Fitting a minibinder to the strands of an acyltransferase

An exposed strand poses a particular chemical problem. Its backbone offers hydrogen bonds to any partner that lines up with it, but that partner must also accommodate the side chains nearby. The site on this target, an acyltransferase from the Terrabacteria group, combined strands and loops bearing hydrophobic, polar and charged residues.

The target sequence, possibly a single domain, was: MLIGNRVRLVSTIATLELVAGSNGILEIGEGTFINYGCSIAADRLIRIGPNCNIGTHVIMMDNDFHRLEPERRQEKPNSAPIILEENVWLGARVIVLNGVTIGAGSVIGAGSVVTRDIPPRSVAVGMPAKVIKQL

The starting binder, 87 residues long, was: GPIDRVRFPPGNEIFIDLEAKTIRIVNDDIPIIANALEVDRPYSVPVRDLDDPDDPESRVYFVVTVREDGTAILRDRDDEDTEDVEV

In silico complex, binder last:
Amino acid sequence: MLIGNRVRLVSTIATLELVAGSNGILEIGEGTFINYGCSIAADRLIRIGPNCNIGTHVIMMDNDFHRLEPERRQEKPNSAPIILEENVWLGARVIVLNGVTIGAGSVIGAGSVVTRDIPPRSVAVGMPAKVIKQL
Amino acid sequence: GPIDRVRFPPGNEIFIDLEAKTIRIVNDDIPIIANALEVDRPYSVPVRDLDDPDDPESRVYFVVTVREDGTAILRDRDDEDTEDVEV
């Protein structure tokens, strides 16, 4: 996995786990801070841009592990890149689903589930996360 | 390539400064600082494993390789890598 300059990785209270699968790429941009208890697993691509702040117990997984249809559950799961642009702030316990791009300077409220792209300079909250403010 | 799983046990903070070619690990009152990292040389970095309360010397290792492009490669420690330098 690839790490930019001045990245800070924190596990003060809980394990931090970073995984790149056999065909997966995990990239962490310069100046990014990742707090304790996060689980970040790339089966294809997870790119965290520069100067991001990743809160405690964040989950980022670029696959859905199983197909939704019961008859297809033994099939290979879907995977799609997760992209965080620069200066993204993820609150504690945020979950980011596969195929999501979070635009530069955006803030995701704690406990949110991000299921779709978030525009730049936006505040989004909820399950699923919805934009509630432009910055 | 193989699955790469890097796990940082509780009680650690790791800061990698690629301009200074240093790694700072803060897991007690005295930080561990590795200096003068060579480009393209793998280094085994110990982090304290507080999940083993009976062995205060217990360590988990990850490997860092500084690149010319101002990035680093992090990987799990491979027991077959004989070029690793313990920090």

Nothing was tested in a laboratory, so all structures and effects on binding are a model's predictions. A script chose the changes, and each mutant was built from and compared with the reference, meaning the best design up to that point. Residues belong to the binder unless marked as the target's.

At the start, the binder's first strand paired with target L16, L18 and A20. Its second strand ran along target R6 to T12, and its seventh bonded to the backbone of target M1 and I3.

The first mutant combined F15E and T71V, and predicted affinity stayed about the same. On the second strand, F15 had rested against target R6 and R8. Glutamate kept both contacts and formed a salt bridge with target R6, as did D17, but I16 lost its backbone hydrogen bond to target V7. These effects may have offset each other. Position 71 only grazed the target with either side chain. The starting design remained the reference.

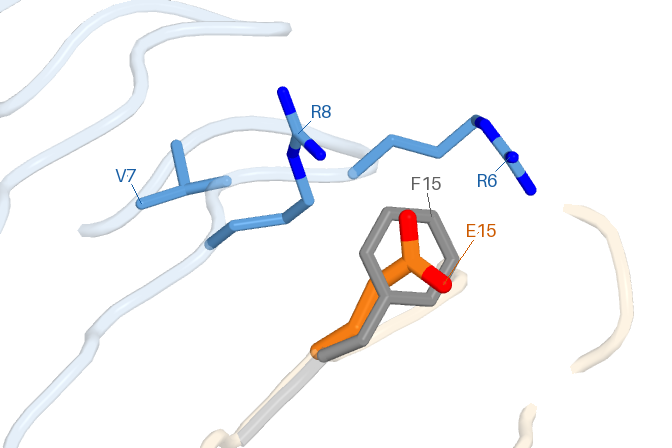
F15E is shown with target R6, V7 and R8, with the old side chain in gray, the new one in orange and target residues in blue. Dashes in these pictures mark polar contacts in a single prediction; the text goes by what most predictions agree on, which may be fewer bonds.

N12L with N27Q was predicted to boost binding, and this mutant became the reference. Leucine on the second strand preserved the hydrogen bonds to target S11 and T12, which came from its backbone and needed no polar side chain. Position 27, on the third strand, made no lasting target contact before or after. E13 shifted its packing from target V10 to T12, I16 met target I3, and D51 gained a hydrogen bond to target T15. This comparison could not divide the credit between the changes.

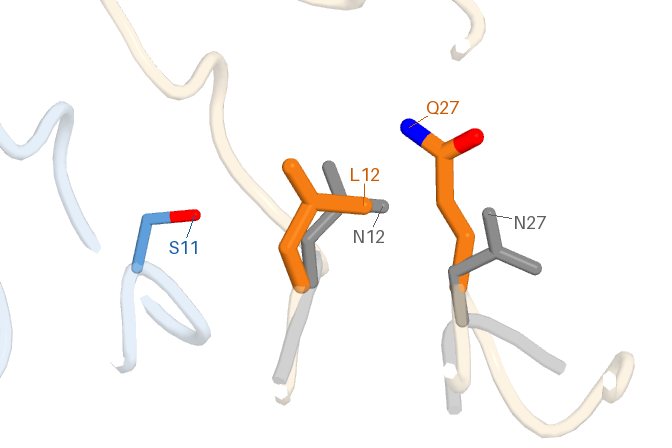
N12L and N27Q are shown with target S11.

With V6I and A72P, predicted affinity decreased sharply. Isoleucine kept the first-strand contacts of valine with target M1 and L18. On the seventh strand, proline touched target I3 but lost the backbone hydrogen bond that alanine had made to it, and L74 no longer lay against target M1. Proline has no amide hydrogen to donate, which made it the likelier culprit, although neither change was tried alone.

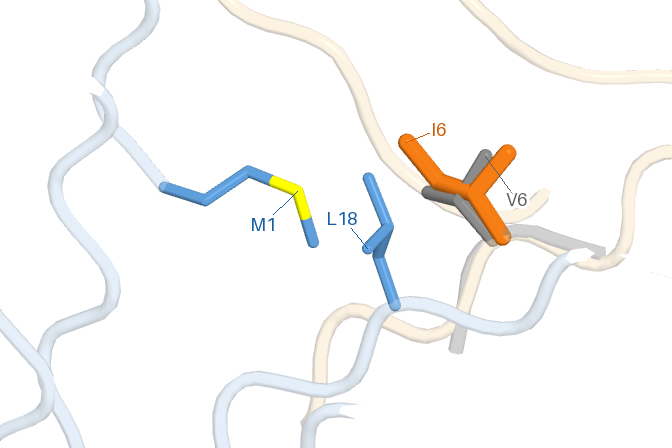
V6I is shown with target M1 and L18.

The pairing of D4Q and P9L was predicted to diminish binding greatly. Position 4 still bonded to the backbone of target A20, and position 9, in the loop after the first strand, still bonded to target S11. D51 lost its hydrogen bond to target T15, while R7 gained a salt bridge with target E17. These contacts did not explain so large a drop. The rigid proline may have helped to shape the loop.

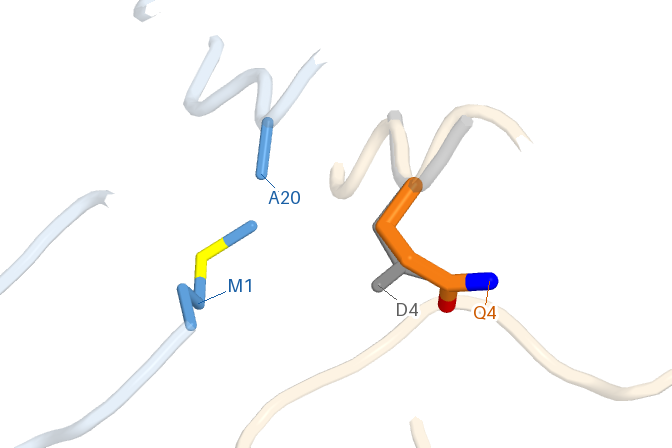
D4Q appears beside target M1 and A20.

P2D together with F8E was predicted to be very harmful. The model could not place this mutant reliably, so only the old contacts offered clues. P2 had merely brushed target A20 and S22, whereas F8, on the first strand, had nestled among target L9, L16 and L18. Burying a carboxylate among leucines strips away its water without supplying a polar partner, so F8E was the more plausible cause.

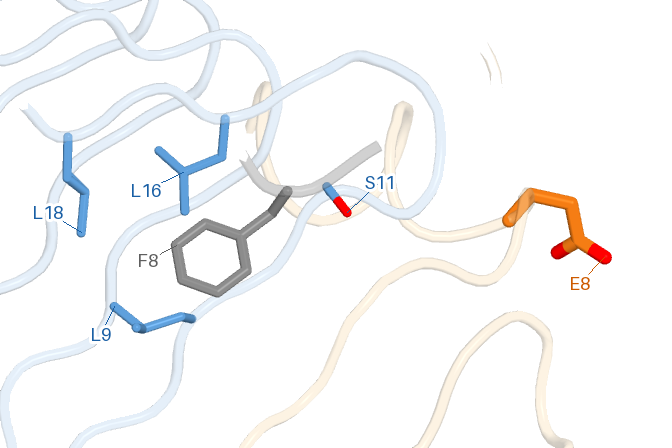
F8E, laid onto the earlier design's pose, is shown with target L9, S11, L16 and L18.

L12N restored the original asparagine while keeping Q27, and predicted affinity decreased. The backbone bonds to target S11 and T12 survived, but I16 left target I3 and E13 regained target V10. This single change showed that leucine itself contributed in the model. Since its direct contacts matched those of asparagine, its greater preference for strand geometry was a possible reason.

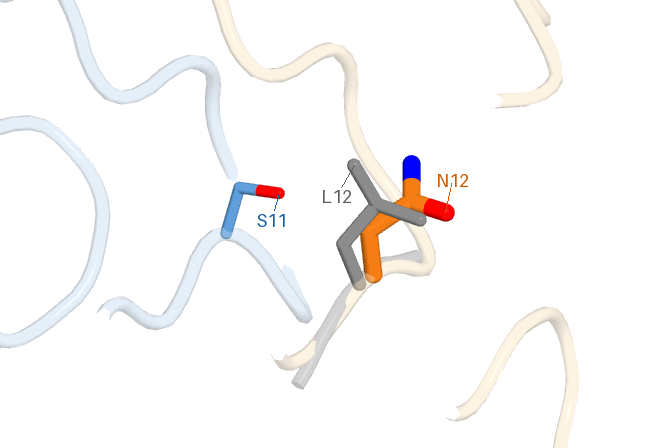
L12N is shown with target S11.

F15Q was predicted to diminish binding. Phenylalanine had spanned target R6 and R8, but glutamine reached only the latter, and I16 lost touch with target I3. The earlier glutamate had retained both arginines, which suggested that contact with the pair mattered more than an aromatic ring.

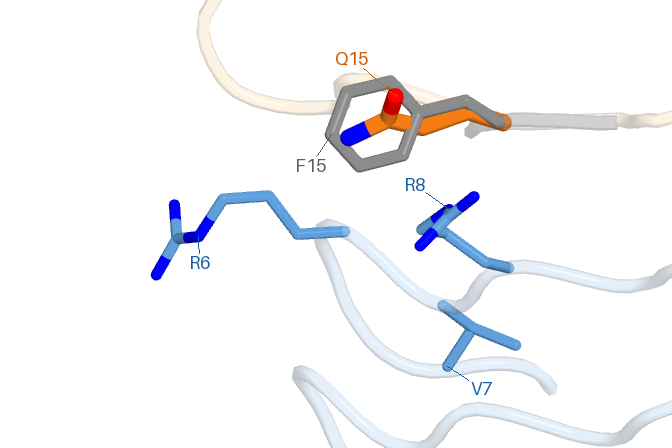
F15Q appears with target R6, V7 and R8.

When L12F and I14R were made together on the second strand, predicted affinity fell steeply. No trustworthy arrangement of the complex emerged. I14 had both bonded to the backbone of target L9 and leaned against that residue, a hydrophobic setting probably ill suited to a long, charged arginine. The bulkier ring at position 12, beside target S11 and T12, could also have contributed.

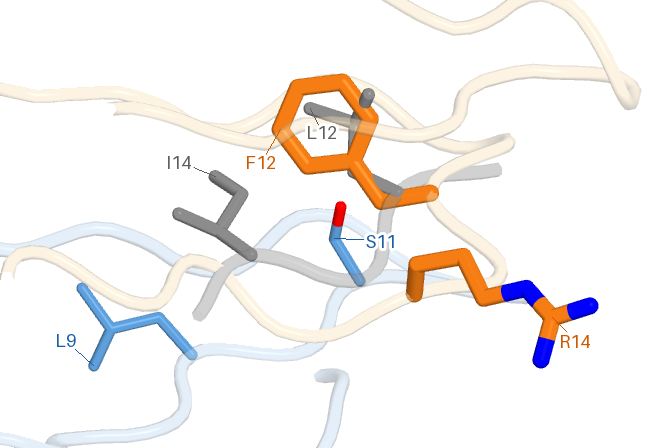
L12F and I14R are shown with target L9 and S11.

L18A shortened a side chain in the loop after the second strand, and predicted affinity increased. Alanine gave up leucine's packing against target N5 but kept the backbone hydrogen bond to it. Neighboring E19 then settled against target N5 and hydrogen-bonded to it through both backbone and side chain. Removing bulk apparently let a polar partner approach the asparagine. The contact between I16 and target I3 disappeared here too, so it was evidently dispensable. This mutant became the reference.

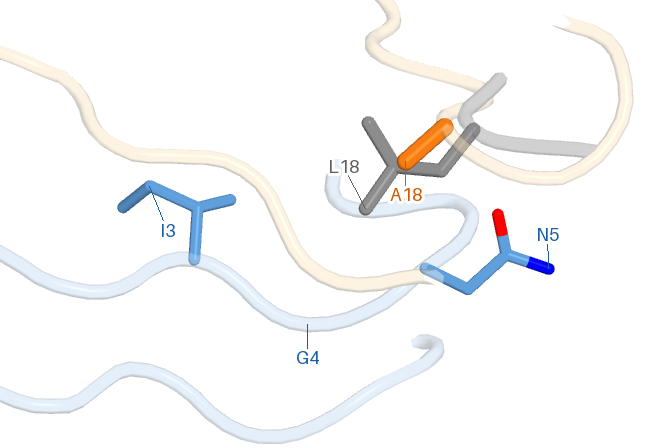
L18A is shown with target I3, G4 and N5.

V6Y was predicted to diminish binding severely. Like valine, tyrosine touched target M1 and bonded to the backbone of target L18. It also pressed against that leucine, and P2 gained a backbone bond to target S22. No lost contact explained the result. The large ring may have crowded a space better suited to a compact side chain, so added contacts need not mean a better fit.

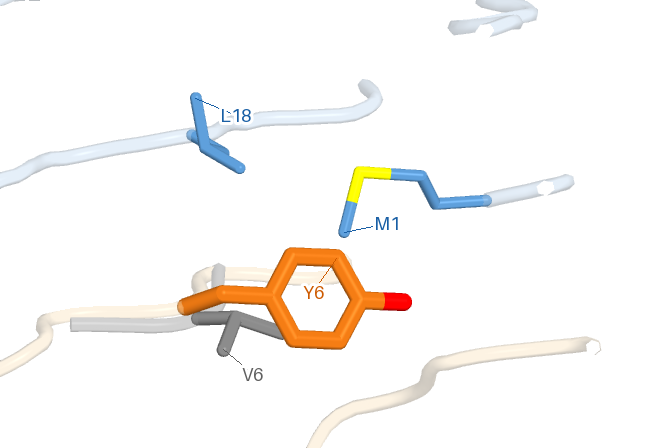
V6Y appears beside target M1 and L18.

A mutant carrying P9L, F15E and R67M showed a large decrease in predicted affinity. Position 9 kept its backbone bond to target S11, and E15 lay against target R6 and R8, this time without a salt bridge. Position 67, on the sixth strand, had no persistent target contact. As in the earlier P9L mutant, D51 released target T15 and R7 paired with target E17. The recurrence cast suspicion on the loss of proline without isolating it.

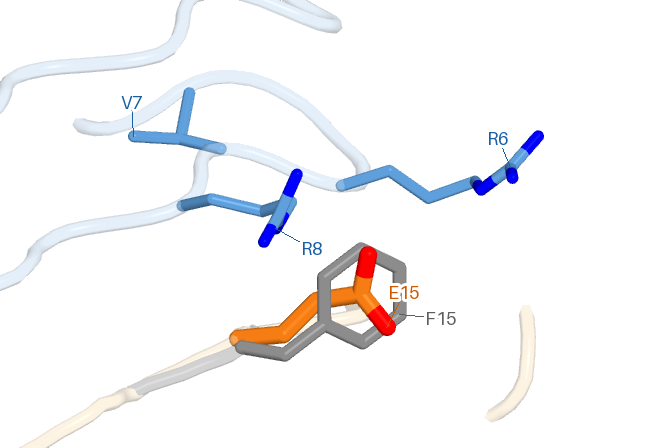
F15E is shown with target R6, V7 and R8.

F15Y was predicted to be harmless but brought no clear gain, so the reference stood. Tyrosine covered target R6 and R8 just as phenylalanine had. Either ring can lie along an arginine side chain, and the added hydroxyl found no new partner on the target.

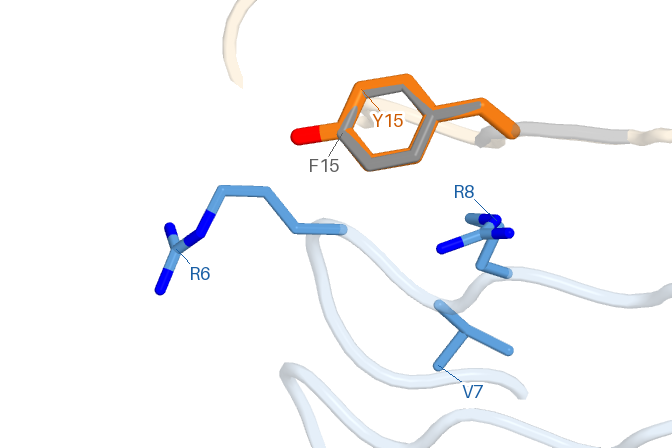
F15Y appears with target R6, V7 and R8.

Predicted affinity dropped heavily with L74K. On the seventh strand, leucine had bonded to the backbone of target M1 and nestled against target M1 and I3. Lysine held none of these contacts. The backbone bonds from G70 to target N5 and from A72 to target I3 also vanished, and T71 bonded to target I3 instead. The strand seemed to have slipped out of register once a charge replaced its hydrophobic anchor.

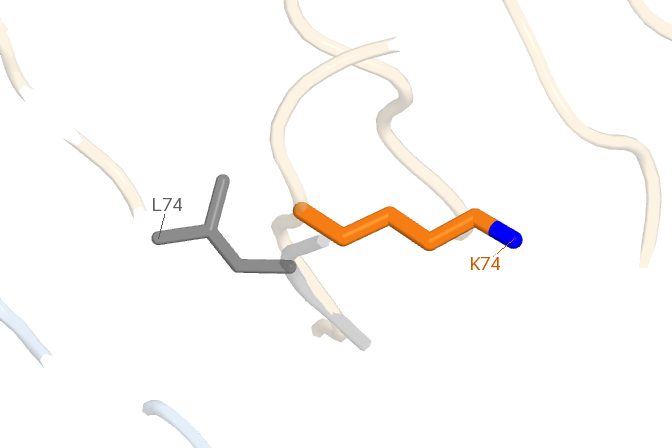
L74K is shown with the old binder laid onto the new pose and no target residue drawn.

E19K reversed a loop charge and left predicted affinity essentially unchanged. Lysine lost the side-chain hydrogen bond to target N5 but kept the backbone bond and the packing. That side-chain bond therefore seemed to account for little of the benefit of L18A. The reference retained E19.

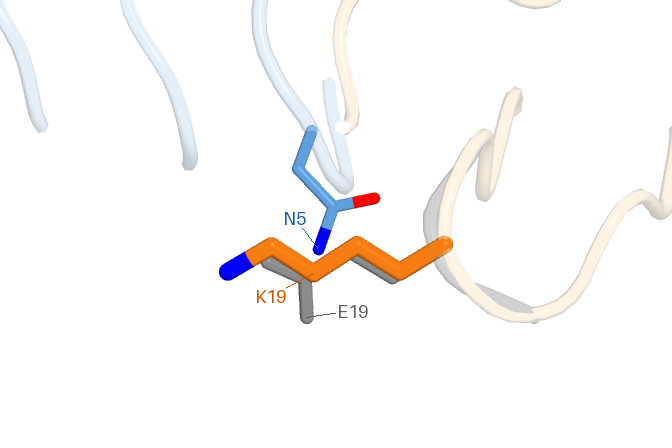
E19K is shown beside target N5.

A72E was predicted to be strongly harmful. Glutamate preserved alanine's backbone bond to target I3 and added packing there, but both E19 and G70 lost their backbone bonds to target N5. A new salt bridge between E19 and target R6 did not compensate. Together with the proline mutant, this suggested that position 72 needed a small residue that left the local backbone pairing undisturbed.

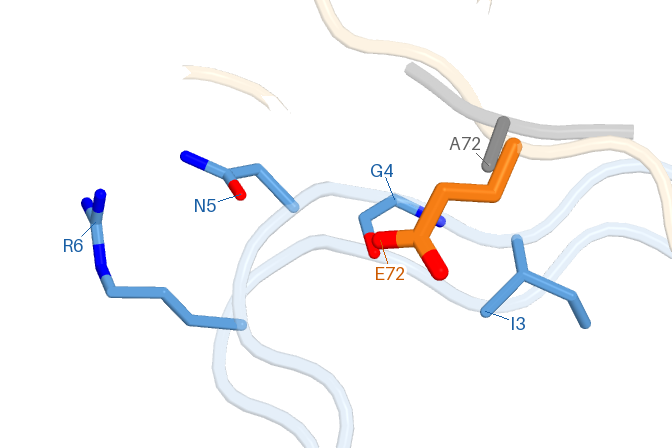
A72E appears with target I3, G4, N5 and R6.

L12N, now made in the reference containing A18, was again predicted to diminish binding. The backbone bonds to target S11 and T12 persisted, while E13 left target T12 and formed a salt bridge with target R8. The surrounding shifts differed in part from those of the earlier reversion, yet the outcome matched, consistent with leucine supporting the strand itself.

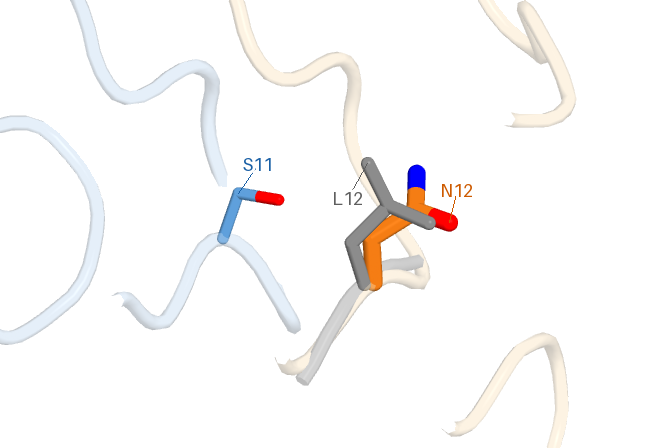
L12N appears beside target S11.

The combination of F15L, R24E and D76K was predicted to be helpful and became the reference. Leucine maintained the contacts with target R6 and R8, whose long hydrocarbon stems can accept an aliphatic partner, and D17 gained packing against target R6. Neither position 24 on the third strand nor position 76 in a loop engaged the target steadily, before or after. Their charge reversals might have acted indirectly, so no single change could be credited.

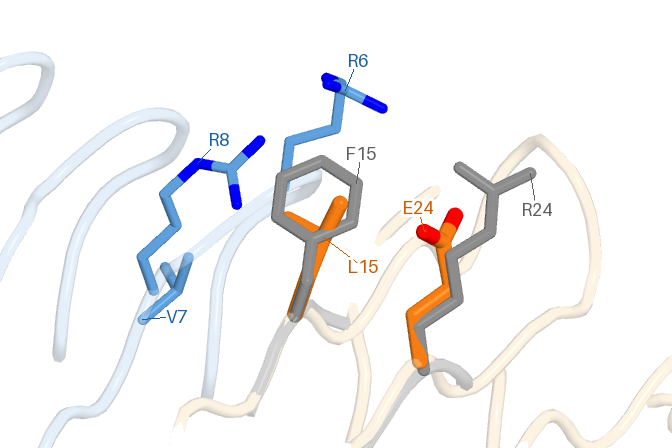
F15L and R24E are shown with target R6, V7 and R8.

D4N with D28V made no appreciable difference to predicted affinity, and neither change was kept. Asparagine, close to aspartate in shape, preserved the backbone bond to target A20, suggesting that the charge at position 4 was unnecessary. Loop position 28 had no stable target contact in either form, and T71 picked up a contact with target L2.

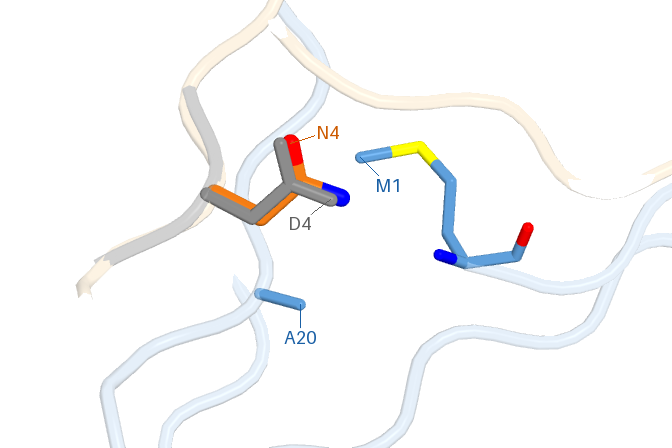
D4N is shown with target M1 and A20.

The best design overall carried N12L, F15L, L18A, R24E, N27Q and D76K. Its predicted affinity was far higher than that of the starting binder, and its interface was modelled with confidence.

Its sequence was: GPIDRVRFPPGLEILIDAEAKTIEIVQDDIPIIANALEVDRPYSVPVRDLDDPDDPESRVYFVVTVREDGTAILRKRDDEDTEDVEV

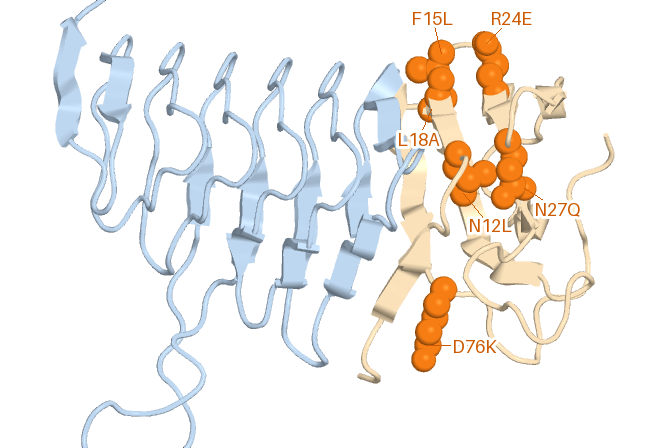
The whole final complex is shown with the target in pale blue, the binder in pale orange and the side chains that differ from the start as orange spheres.

Taken together, the predictions favored a binder that preserved backbone pairing along three strands: positions 4, 6 and 8 with target A20, L18 and L16; positions 12, 14 and 16 with the stretch from target T12 back to R6; and positions 70, 72 and 74 with target N5, I3 and M1. Hydrophobic side chains appeared to secure this arrangement, most clearly L74 against target M1 and I3. F8 and I14 near target L9 probably did likewise, although each was changed only alongside another residue.

The predictions also favored a compact valine at position 6, leucine over asparagine at 12, alanine at 18 and 72, and probably proline at 9. Position 15 accepted leucine or an aromatic ring reaching both target R6 and R8, and position 19 tolerated either charge beside target N5. The changes to avoid were charges at the hydrophobic anchors, a bulky ring at position 6, glutamine at 15, and glutamate or probably proline at 72, even when they offered additional contacts.